Interviewer: The site centres on a tyrosine, next to an arginine and a glutamate, in the ribonuclease VapC from Spirochaetae bacterium HGW-Spirochaetae-7. The target sequence is: MNSFVLDTSALLAHYREEPGFDRVQRILEDDTAEISIVAVSIAEMARKLVTIGADIDSARSVALAYANLAASIIPVDTALSVRALELGYACASRIPLVDAFIAAGVSLIDATLIHRDAHFNEIPGDLLKWENLD

The starting design, a minibinder of 85 residues, is: QEDLEEEIEEILEELREMIKGGTSPSEIKRAVKRLLLRAIRARRKEFDDEDGDEADRKYIENVLRRALEFIEDMDRIRKRARRRR

Computed backbone of the complex, before any changes:
């Protein structure tokens, strides 16, 4: 059983049919895959959709539809926040705090992160498994 | 847009019949996933269509909302169908 976390960048690549769409589509259709999303990605996706012109109700519905494609939503709690701090300071260069929260969720469930955000490539591979869609 | 609307309505009716007939939870989940993926694609295409009719846009938004509501109520719907068999 392969366990994946879909980063906001992967969700957007799928929604907008950008590079990486086919890989994310195959993961979403694979009944043997265990798919998770970190809760902060729901808000981040909706905010980016509004930035490119969606009204807030439409952006919310799209983000919630993706949340419902996942088997689980990883909540942002104290343990995740502490892990995000540890991972952020393990990187050679600083990564955005939202990315650190997402990486923390991946690390805590020992999943593979699916992404198109180069910041995640800064995380040492022994701390986090990831697949860059680019 | 009319072909997509008809397709979504057919999927929703199929899902209702599957639940009433006692279809396995895993098959229902796969059908719901297919519904969501199609509703998402419809919403994306409507978002990108500058000439889209507002009535069509509202209808597509309602279909996605209805799919989400169906998912939220799925356990309750399944319990009712089991009790009525």
């Amino acid at each position: 059983m392969n366990s994946f976390v879909l980063d906001t960048s992967a969700l957007l690549a799928h929604y907008r049919e950008e590079p990486g769409f086919d890989r994310v589509q195959r993961i979403l259709e694979d009944d043997t895959a265990e798919i998770s999303i970190v809760a902060v990605s729901i808000a981040e996706m909706a905010r980016k959709l509004v930035t490119i012109g969606a009204d807030i109700d439409s952006a919310r519905s799209v983000a919630l539809a993706y949340a419902n494609l996942a088997a689980s939503i990883i909540p942002v709690d104290t343990a995740l926040s502490v892990r995000a701090l540890e991972l952020g300071y393990a990187c050679a260069s600083r990564i955005p705090l939202v990315d650190a929260f997402i990486a923390a969720g991946v690390s805590l469930i020992d999943a593979t992160l699916i992404h198109r955000d180069a910041h995640f490539n800064e995380i040492p591979g022994d701390l986090l498994k990831w697949e860059n869609l680019d | 847009q009319e072909d997509l609307e008809e397709e979504i309505e057919e999927i929703l009716e199929e899902l209702r019949e599957m639940i009433k007939g006692g279809t396995s939870p895993s098959e229902i989940k796969r059908a719901v996933k297919r519904l969501l993926l199609r509703a998402i694609r419809a919403r994306r295409k409507e978002f990108d269509d500058e000439d889209g009719d507002e009535a069509d846009r509202k209808y597509i938004e309602n279909v996605l909302r209805r799919a989400l509501e169906f998912i939220e109520d799925m356990d309750r719907i399944r319990k009712r169908a089991r009790r009525r068999r």

How do they meet?

Designer: The binder's second and third helices lie against that tyrosine, Y15, and the target helix containing A65 and L69. All structures and effects here come from a prediction model, and real binding may differ. Each variant is compared with its parent, the best design so far.

Interviewer: What does E to N at position 61 do? This glutamate, on the binder's third helix, sits near the like charge of the target's D55.

Designer: The modelled interaction is about the same, so the parent stays. Asparagine removes the charge and hydrogen bonds to the target's S58. The original repulsion probably costs little.

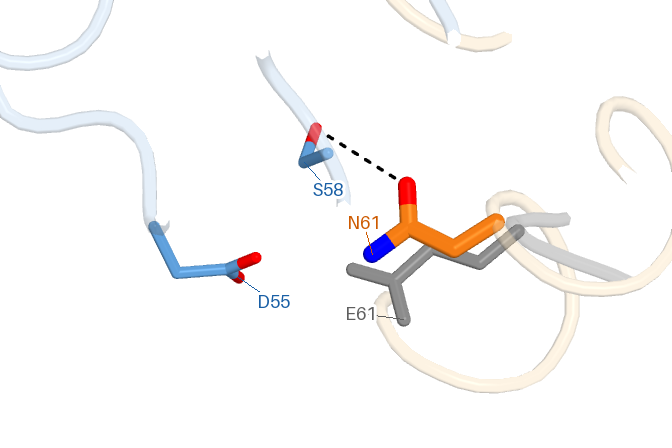
E to N at position 61 beside D55 and S58, with the old side chain gray, the new one orange and target residues blue. Each close-up shows one of several predicted models, with close polar atoms joined by dashes; the description keeps to bonds found in a majority of the models.

Interviewer: And R to E at position 44? This second-helix arginine rests against the target's Y15, R16 and E17, forming a salt bridge with E17.

Designer: That is expected to hurt. Glutamate puts a negative charge near E17, likely turning attraction into repulsion. The binder's R43 picks up Y15, but its I40 loses that ring, and contacts with the target's D31 weaken.

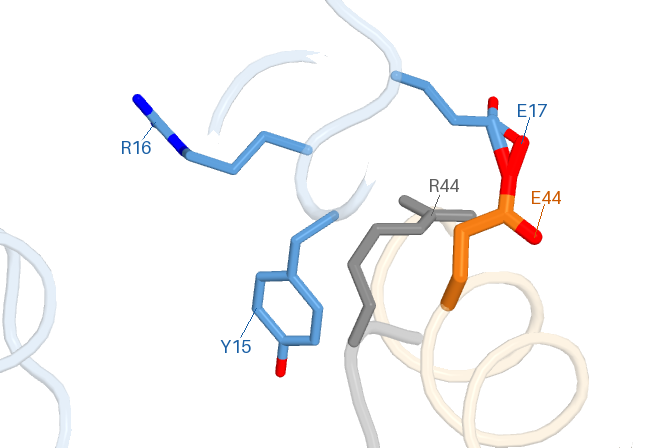
R to E at position 44, with target residues Y15, R16 and E17.

Interviewer: On the third helix, isoleucine leans on the target's N68. What about I to H at position 71?

Designer: It comes out behind in the prediction. Histidine adds a hydrogen bond to N68, but the binder loses packing against the target's S61, V62 and L69. The rigid ring may shift the helices slightly.

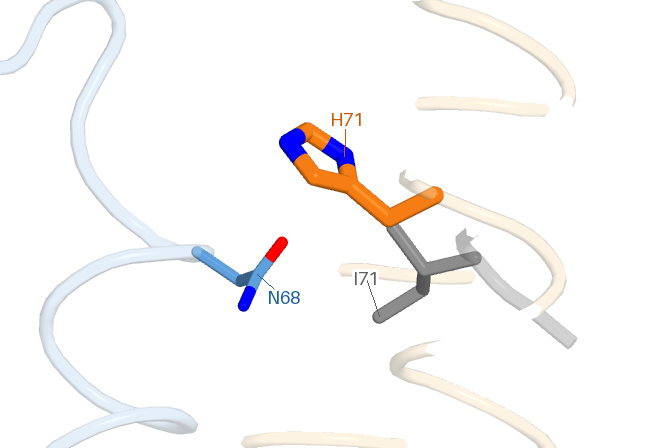
I to H at position 71, next to the target's N68.

Interviewer: Take I to K at position 40, where the second helix nestles against the target's Y15, A65 and Y66.

Designer: The modelled interaction gets far weaker, and the binder has no reliable placement. Those rings and the alanine form a largely nonpolar surface, where burying a charge is probably costly.

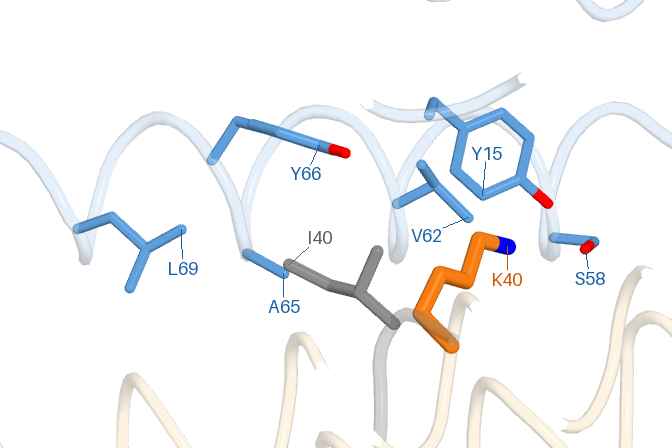
I to K at position 40, overlaid on the parent's pose, with target residues including Y15, A65 and Y66.

Interviewer: How about L to A at position 64? The binder's leucine, on the third helix, covers the target's S61 and V62.

Designer: It is expected to hurt badly, and the model finds no convincing arrangement. Alanine suits a helix, but its methyl group is presumably too short to cover that surface.

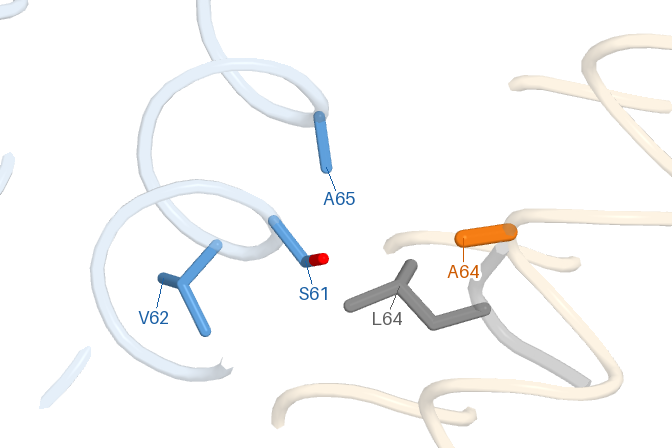
L to A at position 64, overlaid on the parent's pose, with the target's S61, V62 and A65.

Interviewer: The second helix has an arginine that lies against the target's D31 and forms a salt bridge with it. What follows from R to Q at position 30?

Designer: The variant comes out behind in the prediction, with its position on the target uncertain. Neutral glutamine cannot form a salt bridge, so that charge pair may help anchor this end of the interface.

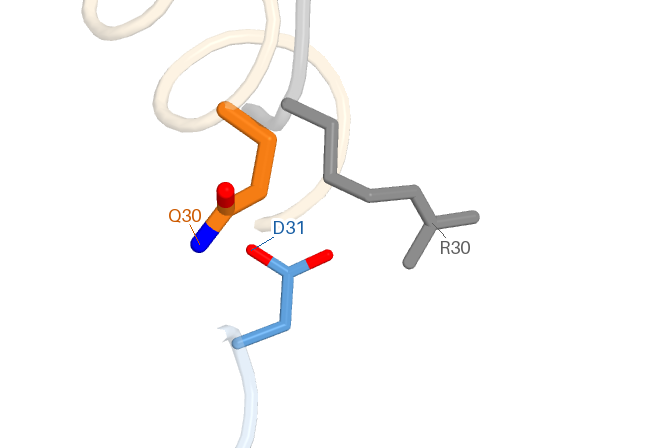
R to Q at position 30, with the target's D31.

Interviewer: What about R to D at position 44, replacing the arginine that spans the target's Y15, R16 and E17?

Designer: The modelled interaction gets much weaker, and no dependable pose emerges. Aspartate is negative like glutamate, but shorter and less suited to a helix, which may explain the larger loss.

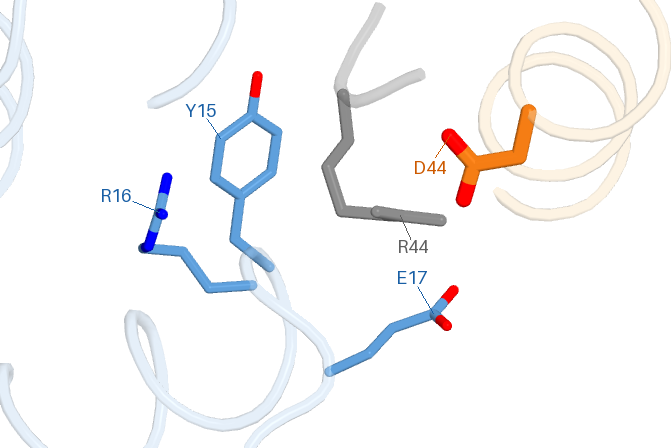
R to D at position 44, overlaid on the parent's pose, with the target's Y15, R16 and E17.

Interviewer: And I to L at position 40, where isoleucine meets the target's Y15, A65 and Y66?

Designer: The prediction is essentially level, and isoleucine stays. Leucine keeps those contacts and also reaches the target's V62. Given the lysine result, nonpolar character seems to matter more than branching.

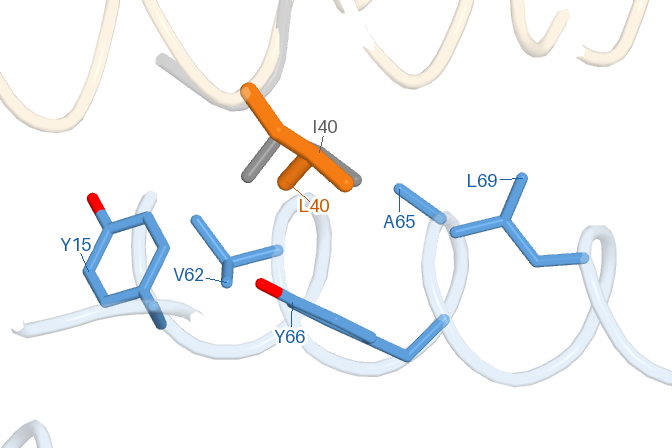
I to L at position 40, among the target's Y15, V62, A65, Y66 and L69.

Interviewer: Consider P to V at position 25. The proline, early in the second helix, has no lasting contact with the target.

Designer: That is expected to hurt. Valine stays clear of the target too, while the binder's E61 gains a hydrogen bond to the target's S58. The contacts don't explain the loss, though proline may help start the helix.

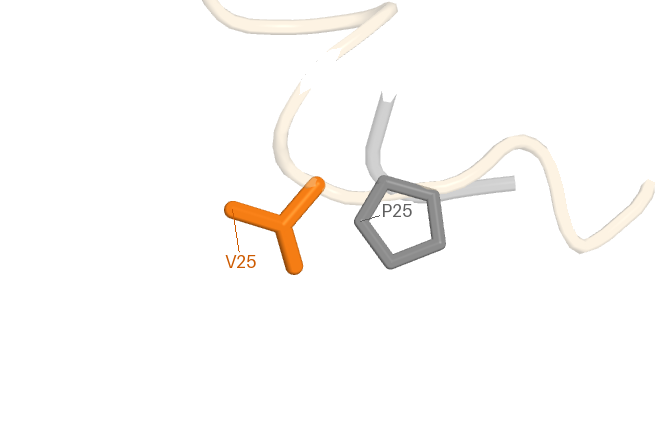
P to V at position 25, with the parent overlaid on the new pose and no target residue near enough to show.

Interviewer: At the far end of that helix, an aspartate also makes no regular target contact. What does D to P at position 48 do?

Designer: It comes out behind in the prediction. Proline makes no contact itself, but the interface shifts. The binder gains contacts with the target's F21, E29 and S58, while its I40 leaves Y15 and its hold on D31 loosens. Proline may distort the helix end.

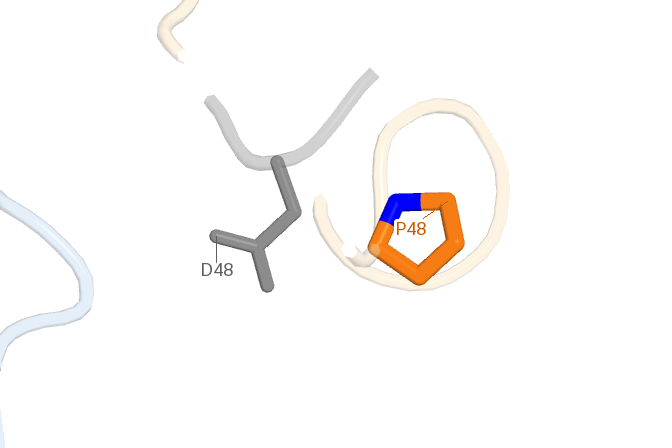
D to P at position 48, with the parent overlaid on the new pose and no target residue close enough to draw.

Interviewer: What about E to L at position 61, the glutamate near the target's D55?

Designer: The modelled interaction hardly changes, so the replacement is not kept. Leucine touches the target's D57 and S58, and the binder's K33 loses its salt bridge to D31. This position seems to accept charged, polar and nonpolar side chains alike.

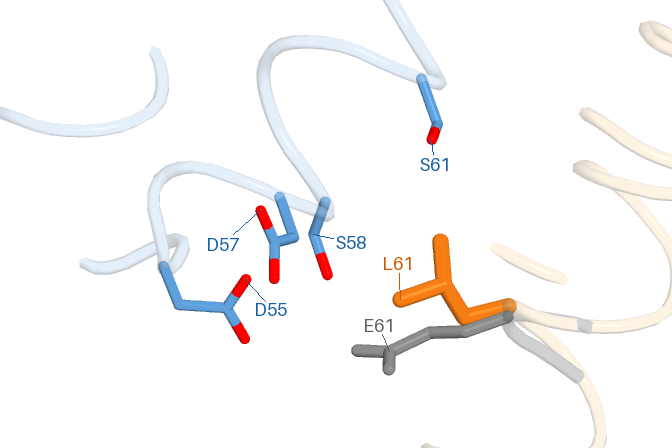
E to L at position 61, with the target's D55, D57, S58 and S61.

Interviewer: Consider L to I at position 68. This third-helix leucine sits against the target's S61, L64 and A65.

Designer: That is expected to help, and the variant becomes the parent. Isoleucine packs against the target's L64 and A65. The binder's K33 gives up its D31 salt bridge and moves its hydrogen bond from the target backbone at L28 to L69, while the binder's F47 leaves I52. Branching nearer the backbone may let the helices settle more snugly.

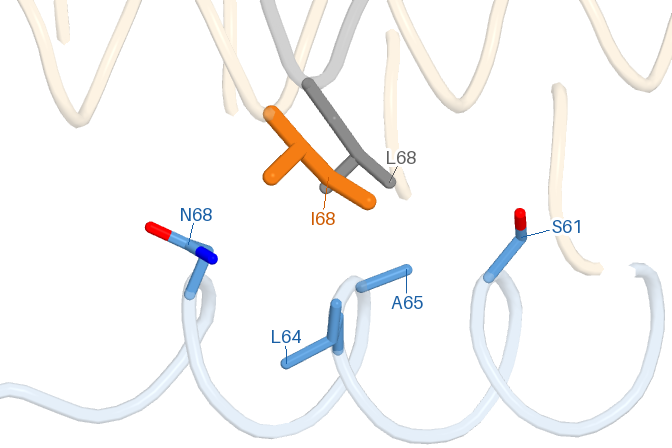
L to I at position 68, with the target's S61, L64, A65 and N68.

Interviewer: In that parent, the arginine still lies along the target's Y15, R16 and E17. How does R to V at position 44 fare?

Designer: It falls far behind in the prediction. Valine keeps only Y15, and new binder contacts with the target's F21 and S58 don't compensate. Valine is uncharged, so repulsion cannot explain every loss here. Arginine's reach and positive charge probably both count.

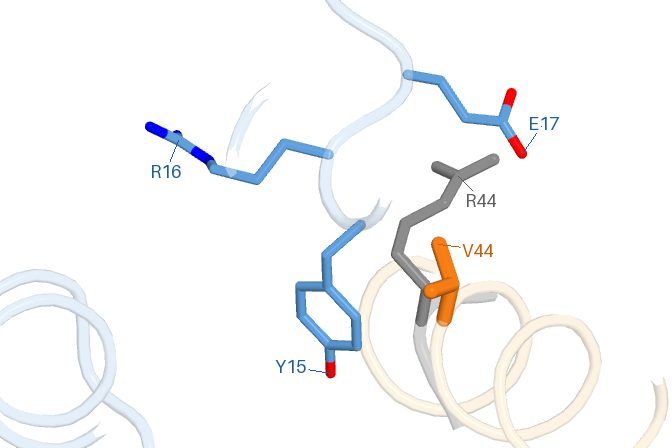
R to V at position 44, beside the target's Y15, R16 and E17.

Interviewer: And I to M at position 71, where isoleucine rests on the target's N68?

Designer: The modelled interaction gets stronger, and this variant is the new parent, keeping isoleucine at 68. Methionine touches the same N68, so the contacts alone don't explain the gain. Its flexible chain may fit that surface better than isoleucine or histidine does.

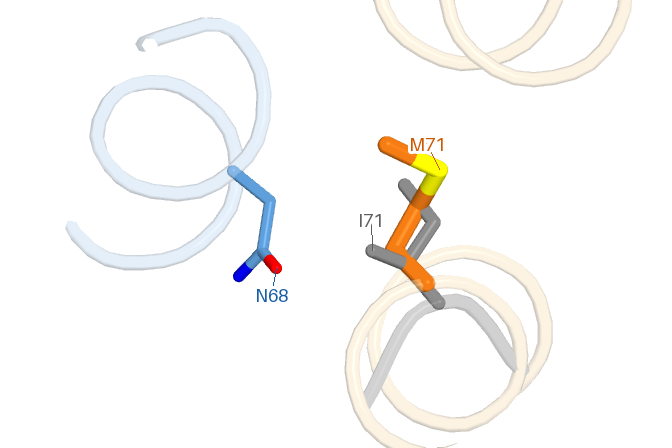
I to M at position 71, against the target's N68.

Interviewer: What about R to K at position 43? This second-helix arginine only grazes the target's Y15, S58 and V62.

Designer: It comes out about even in the prediction, so arginine remains. Lysine hydrogen bonds to S58 and packs against it and V62. The binder's F47 regains I52, but its K33 loses the backbone bond to L69. These changes may offset one another.

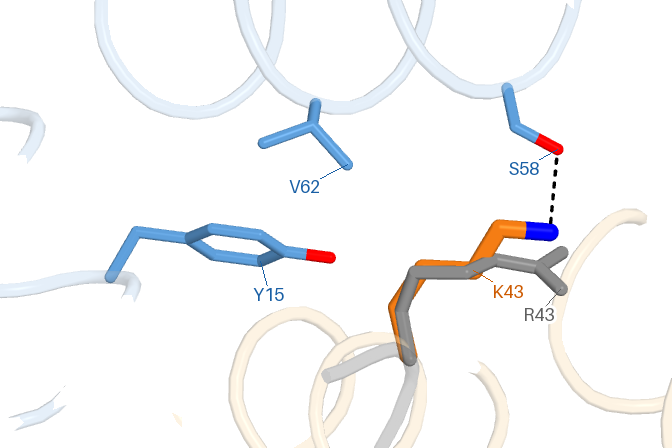
R to K at position 43, with the target's Y15, S58 and V62.

Interviewer: Take L to M at position 36, a second-helix leucine pressed against the target's A65, N68 and L69.

Designer: That is expected to hurt considerably. Methionine touches the same residues, and the binder's L64 picks up the target's S61, but K33's bond to the L69 backbone goes. Those shifts hardly account for so large a loss. Perhaps leucine's branched shape fills this spot better.

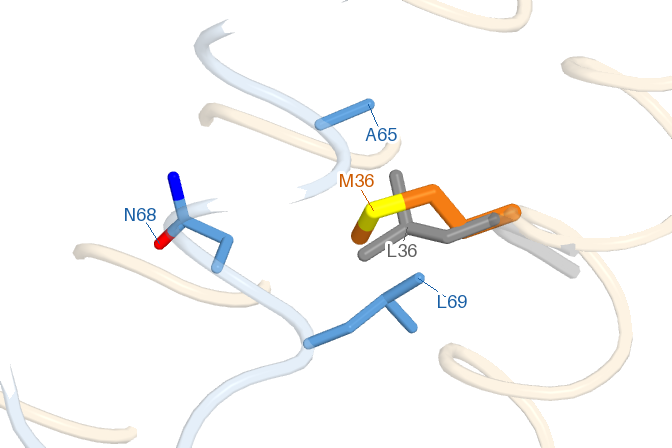
L to M at position 36, with the target's A65, N68 and L69.

Interviewer: And R to K at position 41, where a second-helix arginine just brushes the target's E17?

Designer: The modelled interaction gets weaker. Lysine keeps the charge and the faint contact, and the binder's F47 gains the target's I52. The contacts offer no clear reason for the decline.

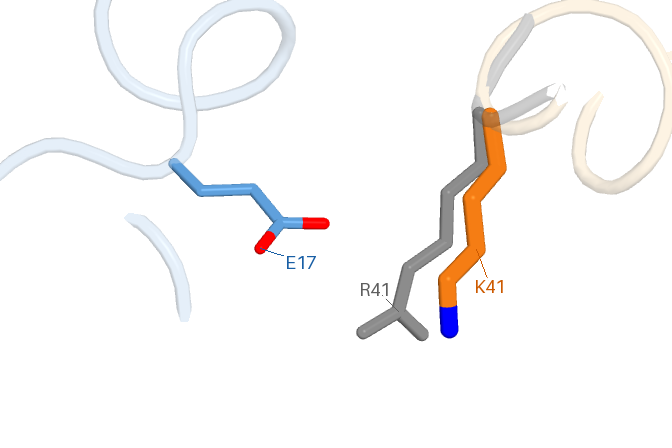
R to K at position 41, near the target's E17.

Interviewer: Which design is best overall?

Designer: The one combining L to I at position 68 with I to M at position 71. It comes out far ahead of the start in the prediction, with a confidently modelled interface. Its sequence is: QEDLEEEIEEILEELREMIKGGTSPSEIKRAVKRLLLRAIRARRKEFDDEDGDEADRKYIENVLRRAIEFMEDMDRIRKRARRRR

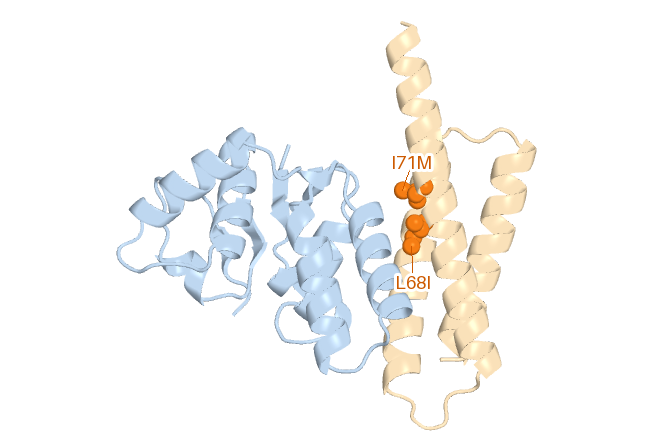
The final complex, with the target pale blue, the binder pale orange and the side chains that differ from the start as orange spheres.

Interviewer: So what does this target want from a binder?

Designer: The predictions favor a nonpolar centre with positive charges on either side. In the centre, they favor isoleucine or leucine at binder position 40 against the target's Y15, A65 and Y66, and leucine at 36 against A65, N68 and L69. On the third helix, they prefer leucine over alanine at 64, isoleucine at 68 and methionine at 71.

On the flanks, they favor arginine at 44 for the target's E17 and at 30 for D31, with arginine also preferred at 41. The binder's K33, L37 and F47 add contacts, though no variant tests them. Positions 43 and 61 look tolerant.

They argue against a charge at 40, short or acidic side chains at 44, methionine at 36 and histidine at 71. Even away from the target, they favor keeping proline at 25 and not introducing it at 48.